# Mutating a nanobody against succinate dehydrogenase

A proline stood out at the binding site, sitting beside a phenylalanine in a loop just past the end of a helix. It belonged to the target, a succinate dehydrogenase sequence from Paracoccaceae that may represent a single domain.

Target sequence: MTRTIFISLLVLTLTACNLAQDTANTIARDQARGVINGIVAERFPGINAAPVTDCVVDNASAQEILTVARAALVGVTDQTVTTVTGILQRPDTVRCIAENALTSLEDFA

Starting nanobody (VHH): EVQLVESGGGLVQAGGSLRLSCVASGISFNLNFMAWYRQPPGNERDWVATIIGGYTKYADSVKGRFTVSRDNAKNTLYLQMNSLEPEDTATYYCWDMLNGIWGQGTLVTVSS

Modelled complex:
């Protein structure tokens, strides 16, 4: 009885920690998206900023997302820009942008 | 520390061609996130073309006549301008999208 209750409480706390981490990661991705979109809209002429922003978020690590999301609280810094431009330069990010931002049917309509 | 220098501008007759160069110095262009703009006399800067990782997009007014290319070994961006029209007369600038830096500009004059 006591051991079973303790094991059940341990499982519940582990599950709650995972859910809280997933929620924090979702919030951080939303905040990072806003920061990235601001940088992209300023610097990327002739294309829709939103698909570029999505490509950057989708190719960022969890740590990079947290670093960028901090700018929503404390403002954009050199580290913010360096992190975003580092992600932009990845081959997978470039491919994503080409497929989703440069060849959109709306851009050609 | 990053600097962009355009060259290749000049006077050309309508229907002619020019090739502009933009030489980059400083840190890394391994993913060329670059654009061309132009500023006609007495007007605002207008977007001309964008190149990202070898993929290009053009303003409607230059599509089919202008081509962007790059030589990564020379850190050089090119704008090949064919079938030039008097309306193409402008100072042409390259734009570094990653660093947010303008070049100094090169004047292109297209005469009738």
């Amino acid at each position: 009885m006591t051991r079973t209750i303790f094991i059940s409480l341990l499982v519940l706390t582990l599950t709650a920690c995972n859910l809280a981490q997933d929620t924090a990661n979702t919030i951080a991705r939303d905040q990072a998206r806003g920061v990235i979109n601001g940088i992209v809209a300023e610097r990327f002429p002739g294309i829709n900023a939103a698909p570029v922003t999505d490509c950057v978020v989708d190719n960022a690590s969890a740590q990079e997302i947290l670093t960028v999301a901090r700018a929503a609280l404390v403002g954009v810094t050199d580290q913010t820009v360096t992190t975003v431009t580092g992600i932009l330069q990845r081959p997978d990010t470039v491919r994503c942008i080409a497929e989703n931002a440069l060849t959109s049917l709306e851009d050609f309509a | 520390e990053v600097q962009l220098v355009e060259s290749g501008g000049g006077l050309v007759q309508a229907g002619g061609s020019l090739r502009l160069s933009c030489v980059a110095s400083g840190i890394s262009f391994n993913l060329n996130f670059m654009a061309w703009y132009r500023q006609p006399p007495g007007n605002e800067r207008d977007w001309v073309a964008t190149i990202i990782g070898g993929y290009t997009k053009y303003a409607d007014s230059v599509k089919g006549r202008f081509t962007v290319s790059r030589d990564n070994a020379k850190n050089t961006l090119y704008l090949q301008m064919n079938s030039l029209e008097p309306e193409d007369t402008a100072t042409y600038y390259c734009w570094d999208m990653l660093n947010g830096i303008w070049g100094q500009g090169t004047l292109v004059t297209v005469s009738s």

Each binding outcome here was computed from a predicted structure, and nothing was measured. Residues were numbered sequentially along each chain, without an antibody scheme. Every mutant was built from and compared with the baseline, the best design up to that point, and its mutations were kept only where stated.

## 1. L31N and N99D

Binder L31 in CDR1 had no consistent partner, and N99 in CDR3 only grazed target R43. Computed binding went down. The new side chains engaged the target no more than the old, while binder A35 and M97 lost target P45, and binder F33 gained target I97. Looser packing around the proline may have mattered, but neither mutation could be singled out.

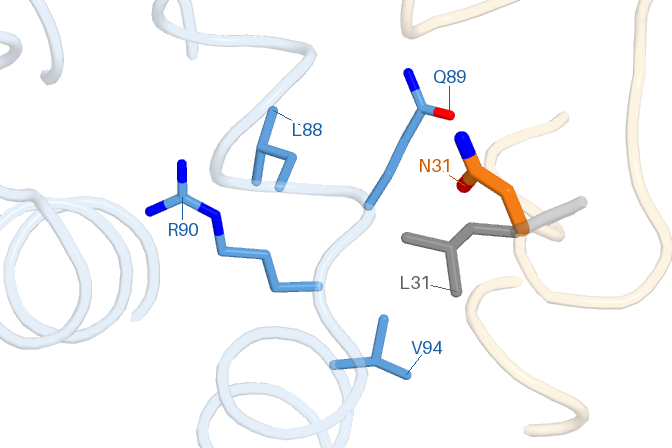
L31N near target L88, Q89, R90 and V94, with the old side chain gray, the new one orange and target residues blue. Dashes in these pictures mark polar contacts in a single prediction; some don't hold up in repeat predictions, and the text doesn't count them.

## 2. N30R and L31R

In CDR1, binder N30 brushed target Q89, while L31 made no lasting contact. The double arginine mutant was a poorer predicted binder. The faint touch on Q89 passed to binder R31, and binder A35 lost target P45. Neither arginine found a salt bridge, so the added charge apparently brought little in return.

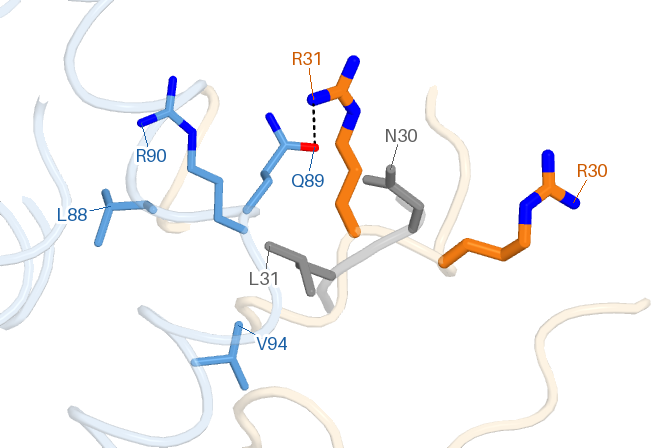
N30R and L31R beside target L88, Q89, R90 and V94.

## 3. L31N and G53N

Binder G53 in CDR2 lay just within reach of target V94, and L31 had no regular contact. Predicted affinity was lower. N53 settled against V94 and N31 stayed unengaged, but binder I52 lost target I97. That lost hydrophobic contact may have contributed, although the two mutations were not separated.

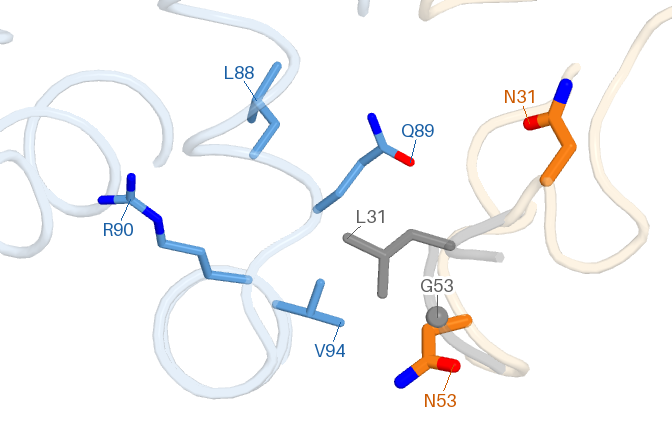
G53N and L31N with target L88, Q89, R90 and V94.

## 4. L31H and W95E

Binder W95 in CDR3 lay against target R43 and hydrogen-bonded to its backbone, whereas L31 had no firm partner. Computed binding fell steeply. Neither new residue held a contact. Binder A35 and M97 lost target P45, though binder N32 and F33 picked up target V94 and I97, respectively. Glutamate might seem a natural match for arginine, but it lacks tryptophan's broad ring and hydrogen-bond donor, which probably accounted for much of the drop.

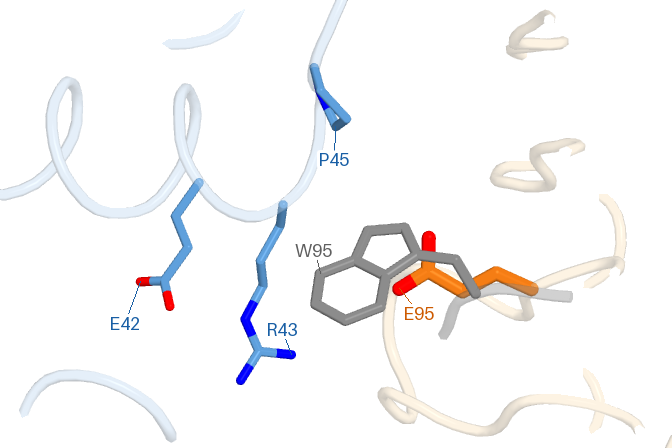
W95E beside target E42, R43 and P45.

## 5. L98E

Binder L98 in CDR3 rested against the target helix at T85, L88 and Q89, and its backbone hydrogen-bonded to target R43. By the model, this mutant was far less likely to bind. No reliable bound arrangement emerged, so new contacts could not be read. Burying a charge against a partly hydrophobic helix face was the likely problem.

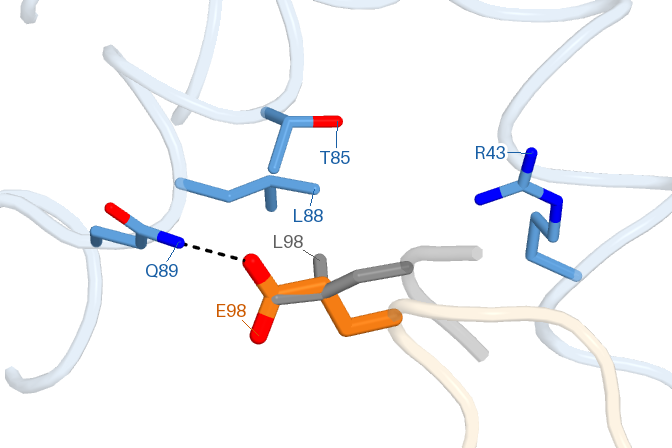
L98E with target R43, T85, L88 and Q89.

## 6. G53D

Binder G53 made only glancing contact with target V94. With aspartate there, predicted affinity was essentially unchanged, and the baseline stood. D53 lay more fully against V94, with no other contact changes. The position appeared to have room for a side chain, but a carboxylate had little to offer a valine.

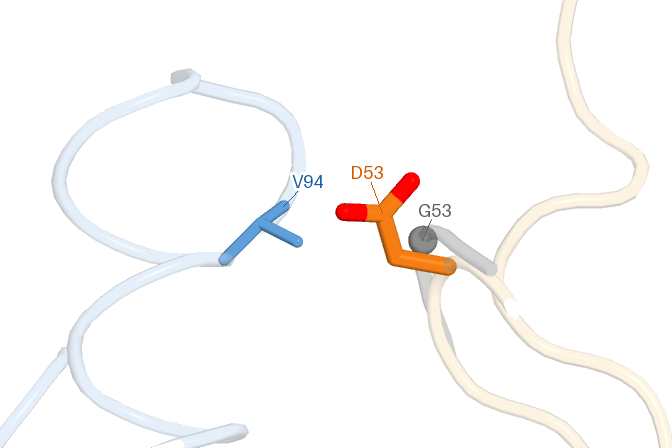
G53D next to target V94.

## 7. F33S

The ring of binder F33 in CDR1 sat among target F44, L88, Q89 and V94. Serine was predicted to impair binding severely. The nanobody could no longer be placed on the target with confidence. A small polar side chain presumably could not fill the largely hydrophobic space between the target's loop and helices.

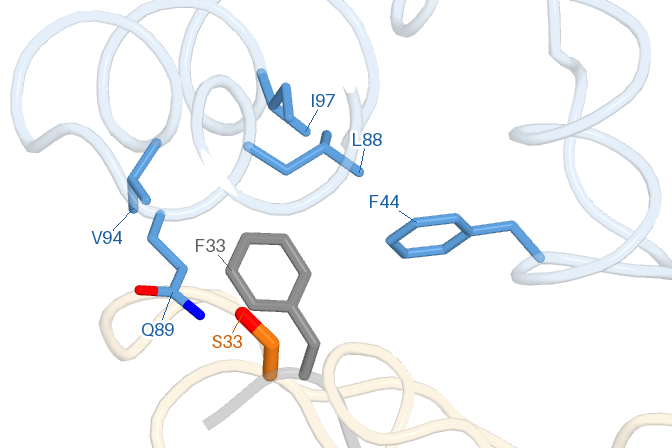
F33S among target F44, L88, Q89, V94 and I97.

## 8. G53V and M97Q

Binder M97 in CDR3 covered target F44 and P45, while G53 skimmed target V94. The result was a much poorer predicted binder. V53 reached target V94, I97 and A98, and Q97 kept F44 and added a backbone hydrogen bond to target R43. However, P45 lost its contacts with binder positions 35, 37, 50 and 97. Gains elsewhere seemingly could not make up for releasing the proline.

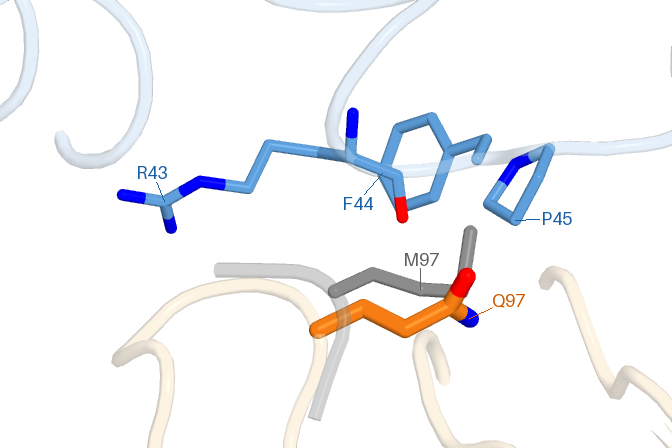
M97Q beside target R43, F44 and P45.

## 9. M97E and L98M

Binder M97 touched target F44 and P45, and its neighbor L98 linked target R43 to T85, L88 and Q89. Predicted affinity was far lower. M98 preserved the leucine's contacts and added F44, but E97 kept only F44, and binder A35, W47 and T50 also lost their hold on P45. A charge beside this nonpolar stretch of loop was the likelier cause, though it was not tested alone.

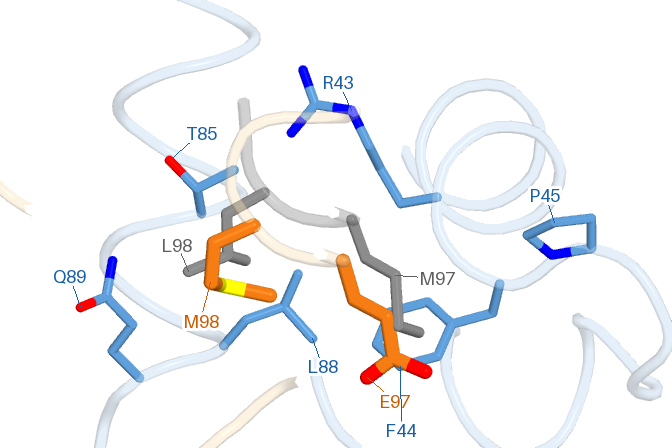
M97E and L98M with target R43, F44, P45, T85, L88 and Q89.

## 10. F33L and Y55R

Binder F33 contacted target F44, L88, Q89 and V94, and Y55 in CDR2 lay over target A98 and L102. The pair was predicted to impair binding. The nanobody moved, leaving L33 with just F44 and V94, and R55 with just A98. Binder W47 came off target P45 and G46, although binder Y37 gained a hydrogen bond to the P45 backbone. Both replacements probably covered nonpolar surface less well than the rings had.

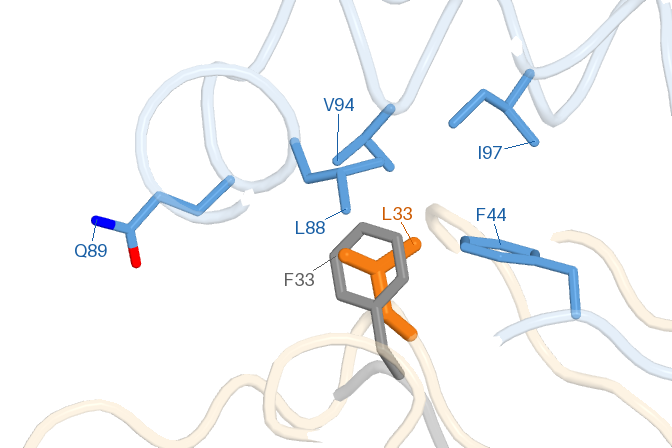
F33L among target F44, L88, Q89, V94 and I97.

## 11. F33Y and N99T

Binder F33 nestled among target F44, L88, Q89 and V94, while N99 lightly met target R43. Computed binding declined. Y33 hydrogen-bonded to the L88 backbone and traded Q89 for target I97. T99 held no contact, and binder W95 lost its hydrogen bond to R43. Accommodating the hydroxyl may have disturbed CDR3, but so may the threonine.

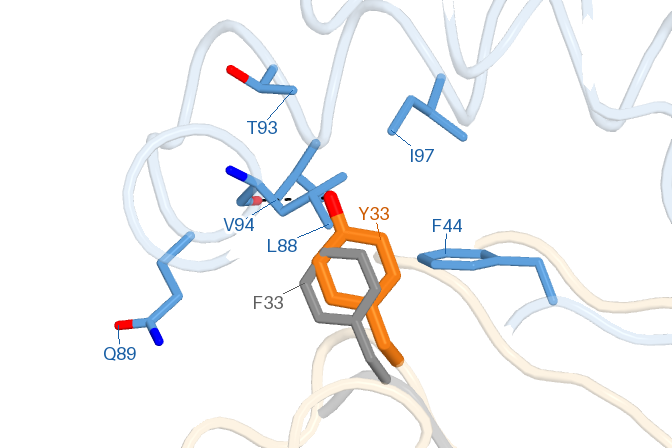
F33Y with target F44, L88, Q89, T93, V94 and I97.

## 12. T50S and G53N

In CDR2, binder T50 hydrogen-bonded to the backbone of target P45, and G53 grazed target V94. The model rated this mutant less likely to bind. S50 lost that bond, and binder A35 also left P45. As in mutant 3, N53 leaned on V94 while binder I52 lost target I97. Either the more mobile serine or a disturbance from the asparagine could have been responsible.

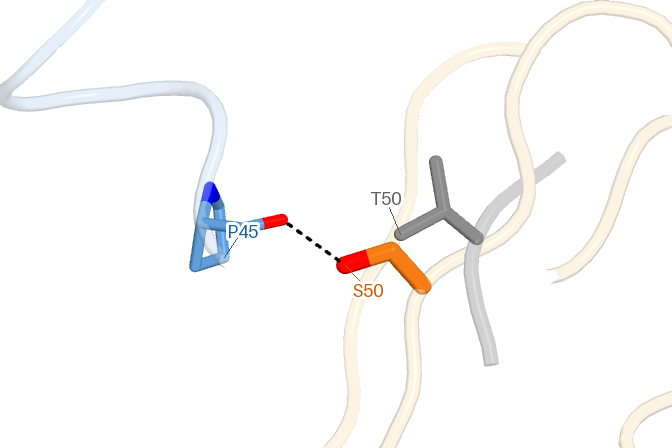
T50S next to target P45.

## 13. M97I

Binder M97 lay across target F44 and P45. With isoleucine, computed binding went up, and this mutant became the baseline. The new residue kept both contacts, pressed against target R43 and made a backbone hydrogen bond to it. A branched, less flexible side chain probably steadied CDR3 while preserving the hydrophobic contact with P45 that glutamine and glutamate had lost.

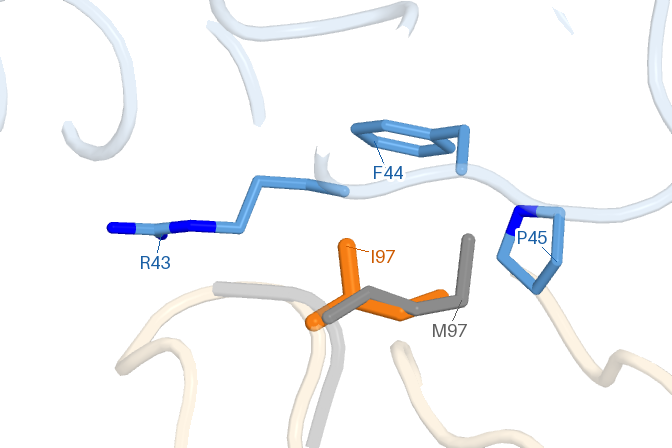
M97I beside target R43, F44 and P45.

## 14. Y55Q and L98F

Binder Y55 covered target A98 and L102, while L98 met target T85, L88 and Q89 and bonded to R43. This was a poorer predicted binder than the new baseline. In an altered orientation, Q55 lost L102, F98 lost L88 and the R43 bond, and binder F33 left target F44. Some new contacts formed elsewhere. Phenylalanine may have been too bulky, though removing the tyrosine could also have counted.

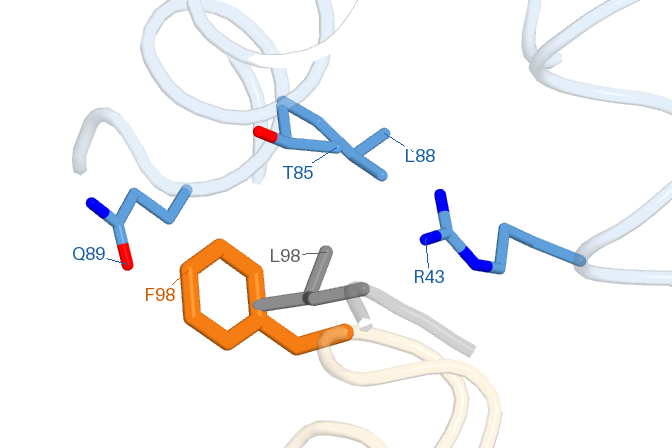
L98F with target R43, T85, L88 and Q89.

## 15. A35F and W95E

Binder A35 in CDR1 touched target P45, and W95 held target R43 through packing and a hydrogen bond. Predicted affinity dropped sharply. The model gave no trustworthy complex to inspect. The result echoed the earlier W95E mutant, although a large ring at binder position 35 might also have crowded the proline.

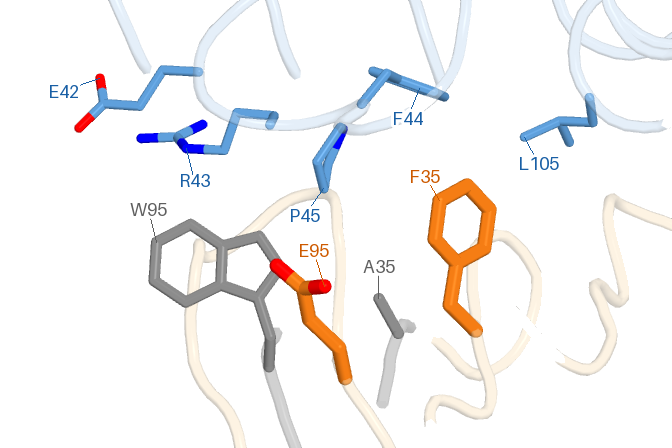
A35F and W95E near target E42, R43, F44, P45 and L105.

## 16. K57R and W95D

Binder K57 in CDR2 hydrogen-bonded to the backbone of target G46, and W95 to that of target R43, against which it also lay. Binding became much less likely, by the model. R57 kept its bond and added target I47, but D95 had no stable partner, and binder N30 and F33 lost target Q89. Replacing the tryptophan with an acid again looked like the main cost.

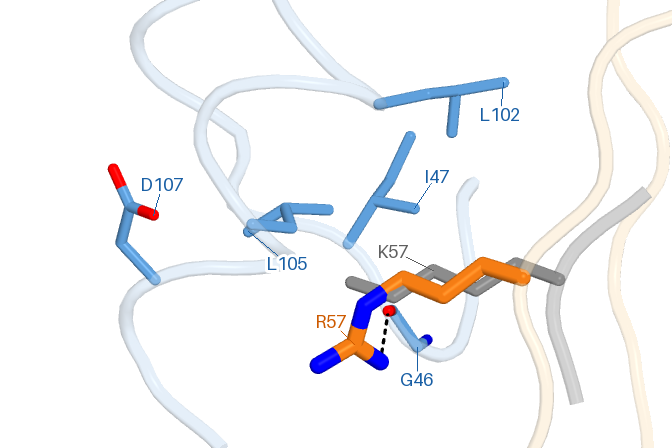
K57R near target G46, I47, L102, L105 and D107.

## 17. S28G and K57M

Binder S28 in CDR1 had no persistent contact, and K57 bonded to the backbone of target G46. Together the mutations were predicted to improve binding, and both joined M97I in the baseline. The nanobody resettled, with M57 giving up G46 to lie against target A98 and L102. Binder Y37 bonded to the target P45 backbone, and binder W47 and I52 gained target I47 and V94, respectively, while binder F33 lost target F44 and L88.

Methionine plausibly suited that nonpolar patch better than lysine. G28 remained out of contact, but an effect through loop flexibility could not be excluded.

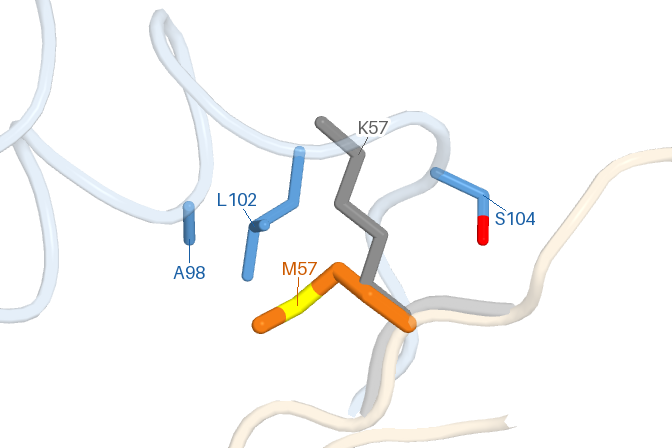
K57M near target A98, L102 and S104, with the old binder laid onto the new pose.

## 18. I52W and L98Q

Binder I52 in CDR2 fitted against target F44, V94 and I97, while L98 touched target Q89 and bonded through its backbone to target R43. Computed binding went down markedly. W52 added target L88, and Q98 kept the R43 bond and hydrogen-bonded to Q89, but the nanobody moved and binder M57 lost target A98. These contacts did not readily explain so large a drop; extra bulk at 52 and polarity at 98 were both possible causes.

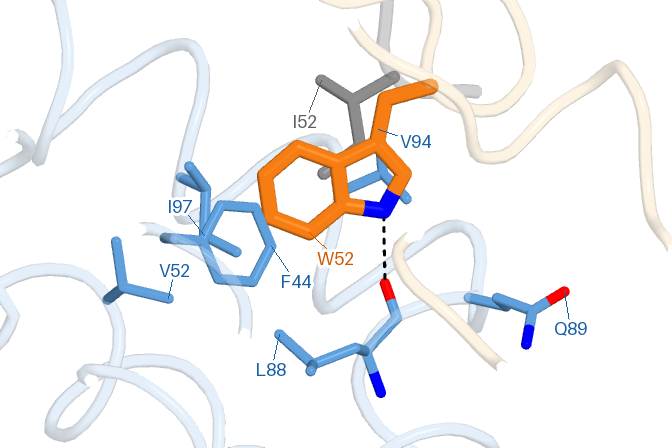
I52W among target F44, V52, L88, Q89, V94 and I97.

## The resulting design

The best design was mutant 17, carrying S28G, K57M and M97I. Its predicted affinity was far higher than that of the starting nanobody, and its interface was modelled with confidence.

Final sequence: EVQLVESGGGLVQAGGSLRLSCVASGIGFNLNFMAWYRQPPGNERDWVATIIGGYTMYADSVKGRFTVSRDNAKNTLYLQMNSLEPEDTATYYCWDILNGIWGQGTLVTVSS

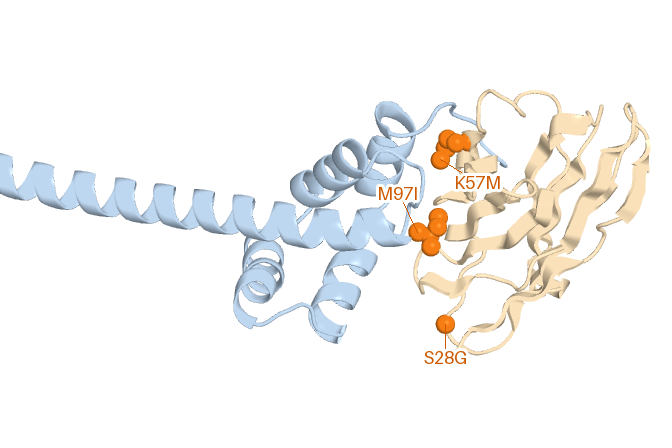
The whole final complex, with the target pale blue, the binder pale orange and side chains that differ from the start as orange spheres.

## What this target wants from a binder

The predictions favored a binder that enclosed target R43, F44 and P45 with nonpolar side chains while hydrogen-bonding to the backbone there. That meant tryptophan at binder position 95, isoleucine at 97 and leucine at 98, supported by framework Y37 and W102 against the proline.

On the adjoining surface, they favored phenylalanine at binder position 33 against target Q89 and V94, and isoleucine at 52 against target F44, V94 and I97. Binder Y55 and M57 covered target A98, and M57 joined binder W47 and T50 around target L102, so uncharged, largely hydrophobic side chains suited this region too.

The clearest things to avoid, each tested alone, were serine at binder position 33 and glutamate at 98. Paired mutants with an acid at 95, or a polar residue at 97 or 98, were also much poorer predicted binders. Polar or charged replacements at peripheral binder positions 30, 31, 53 and 99 never featured in a predicted gain, and extra contacts alone did not guarantee one.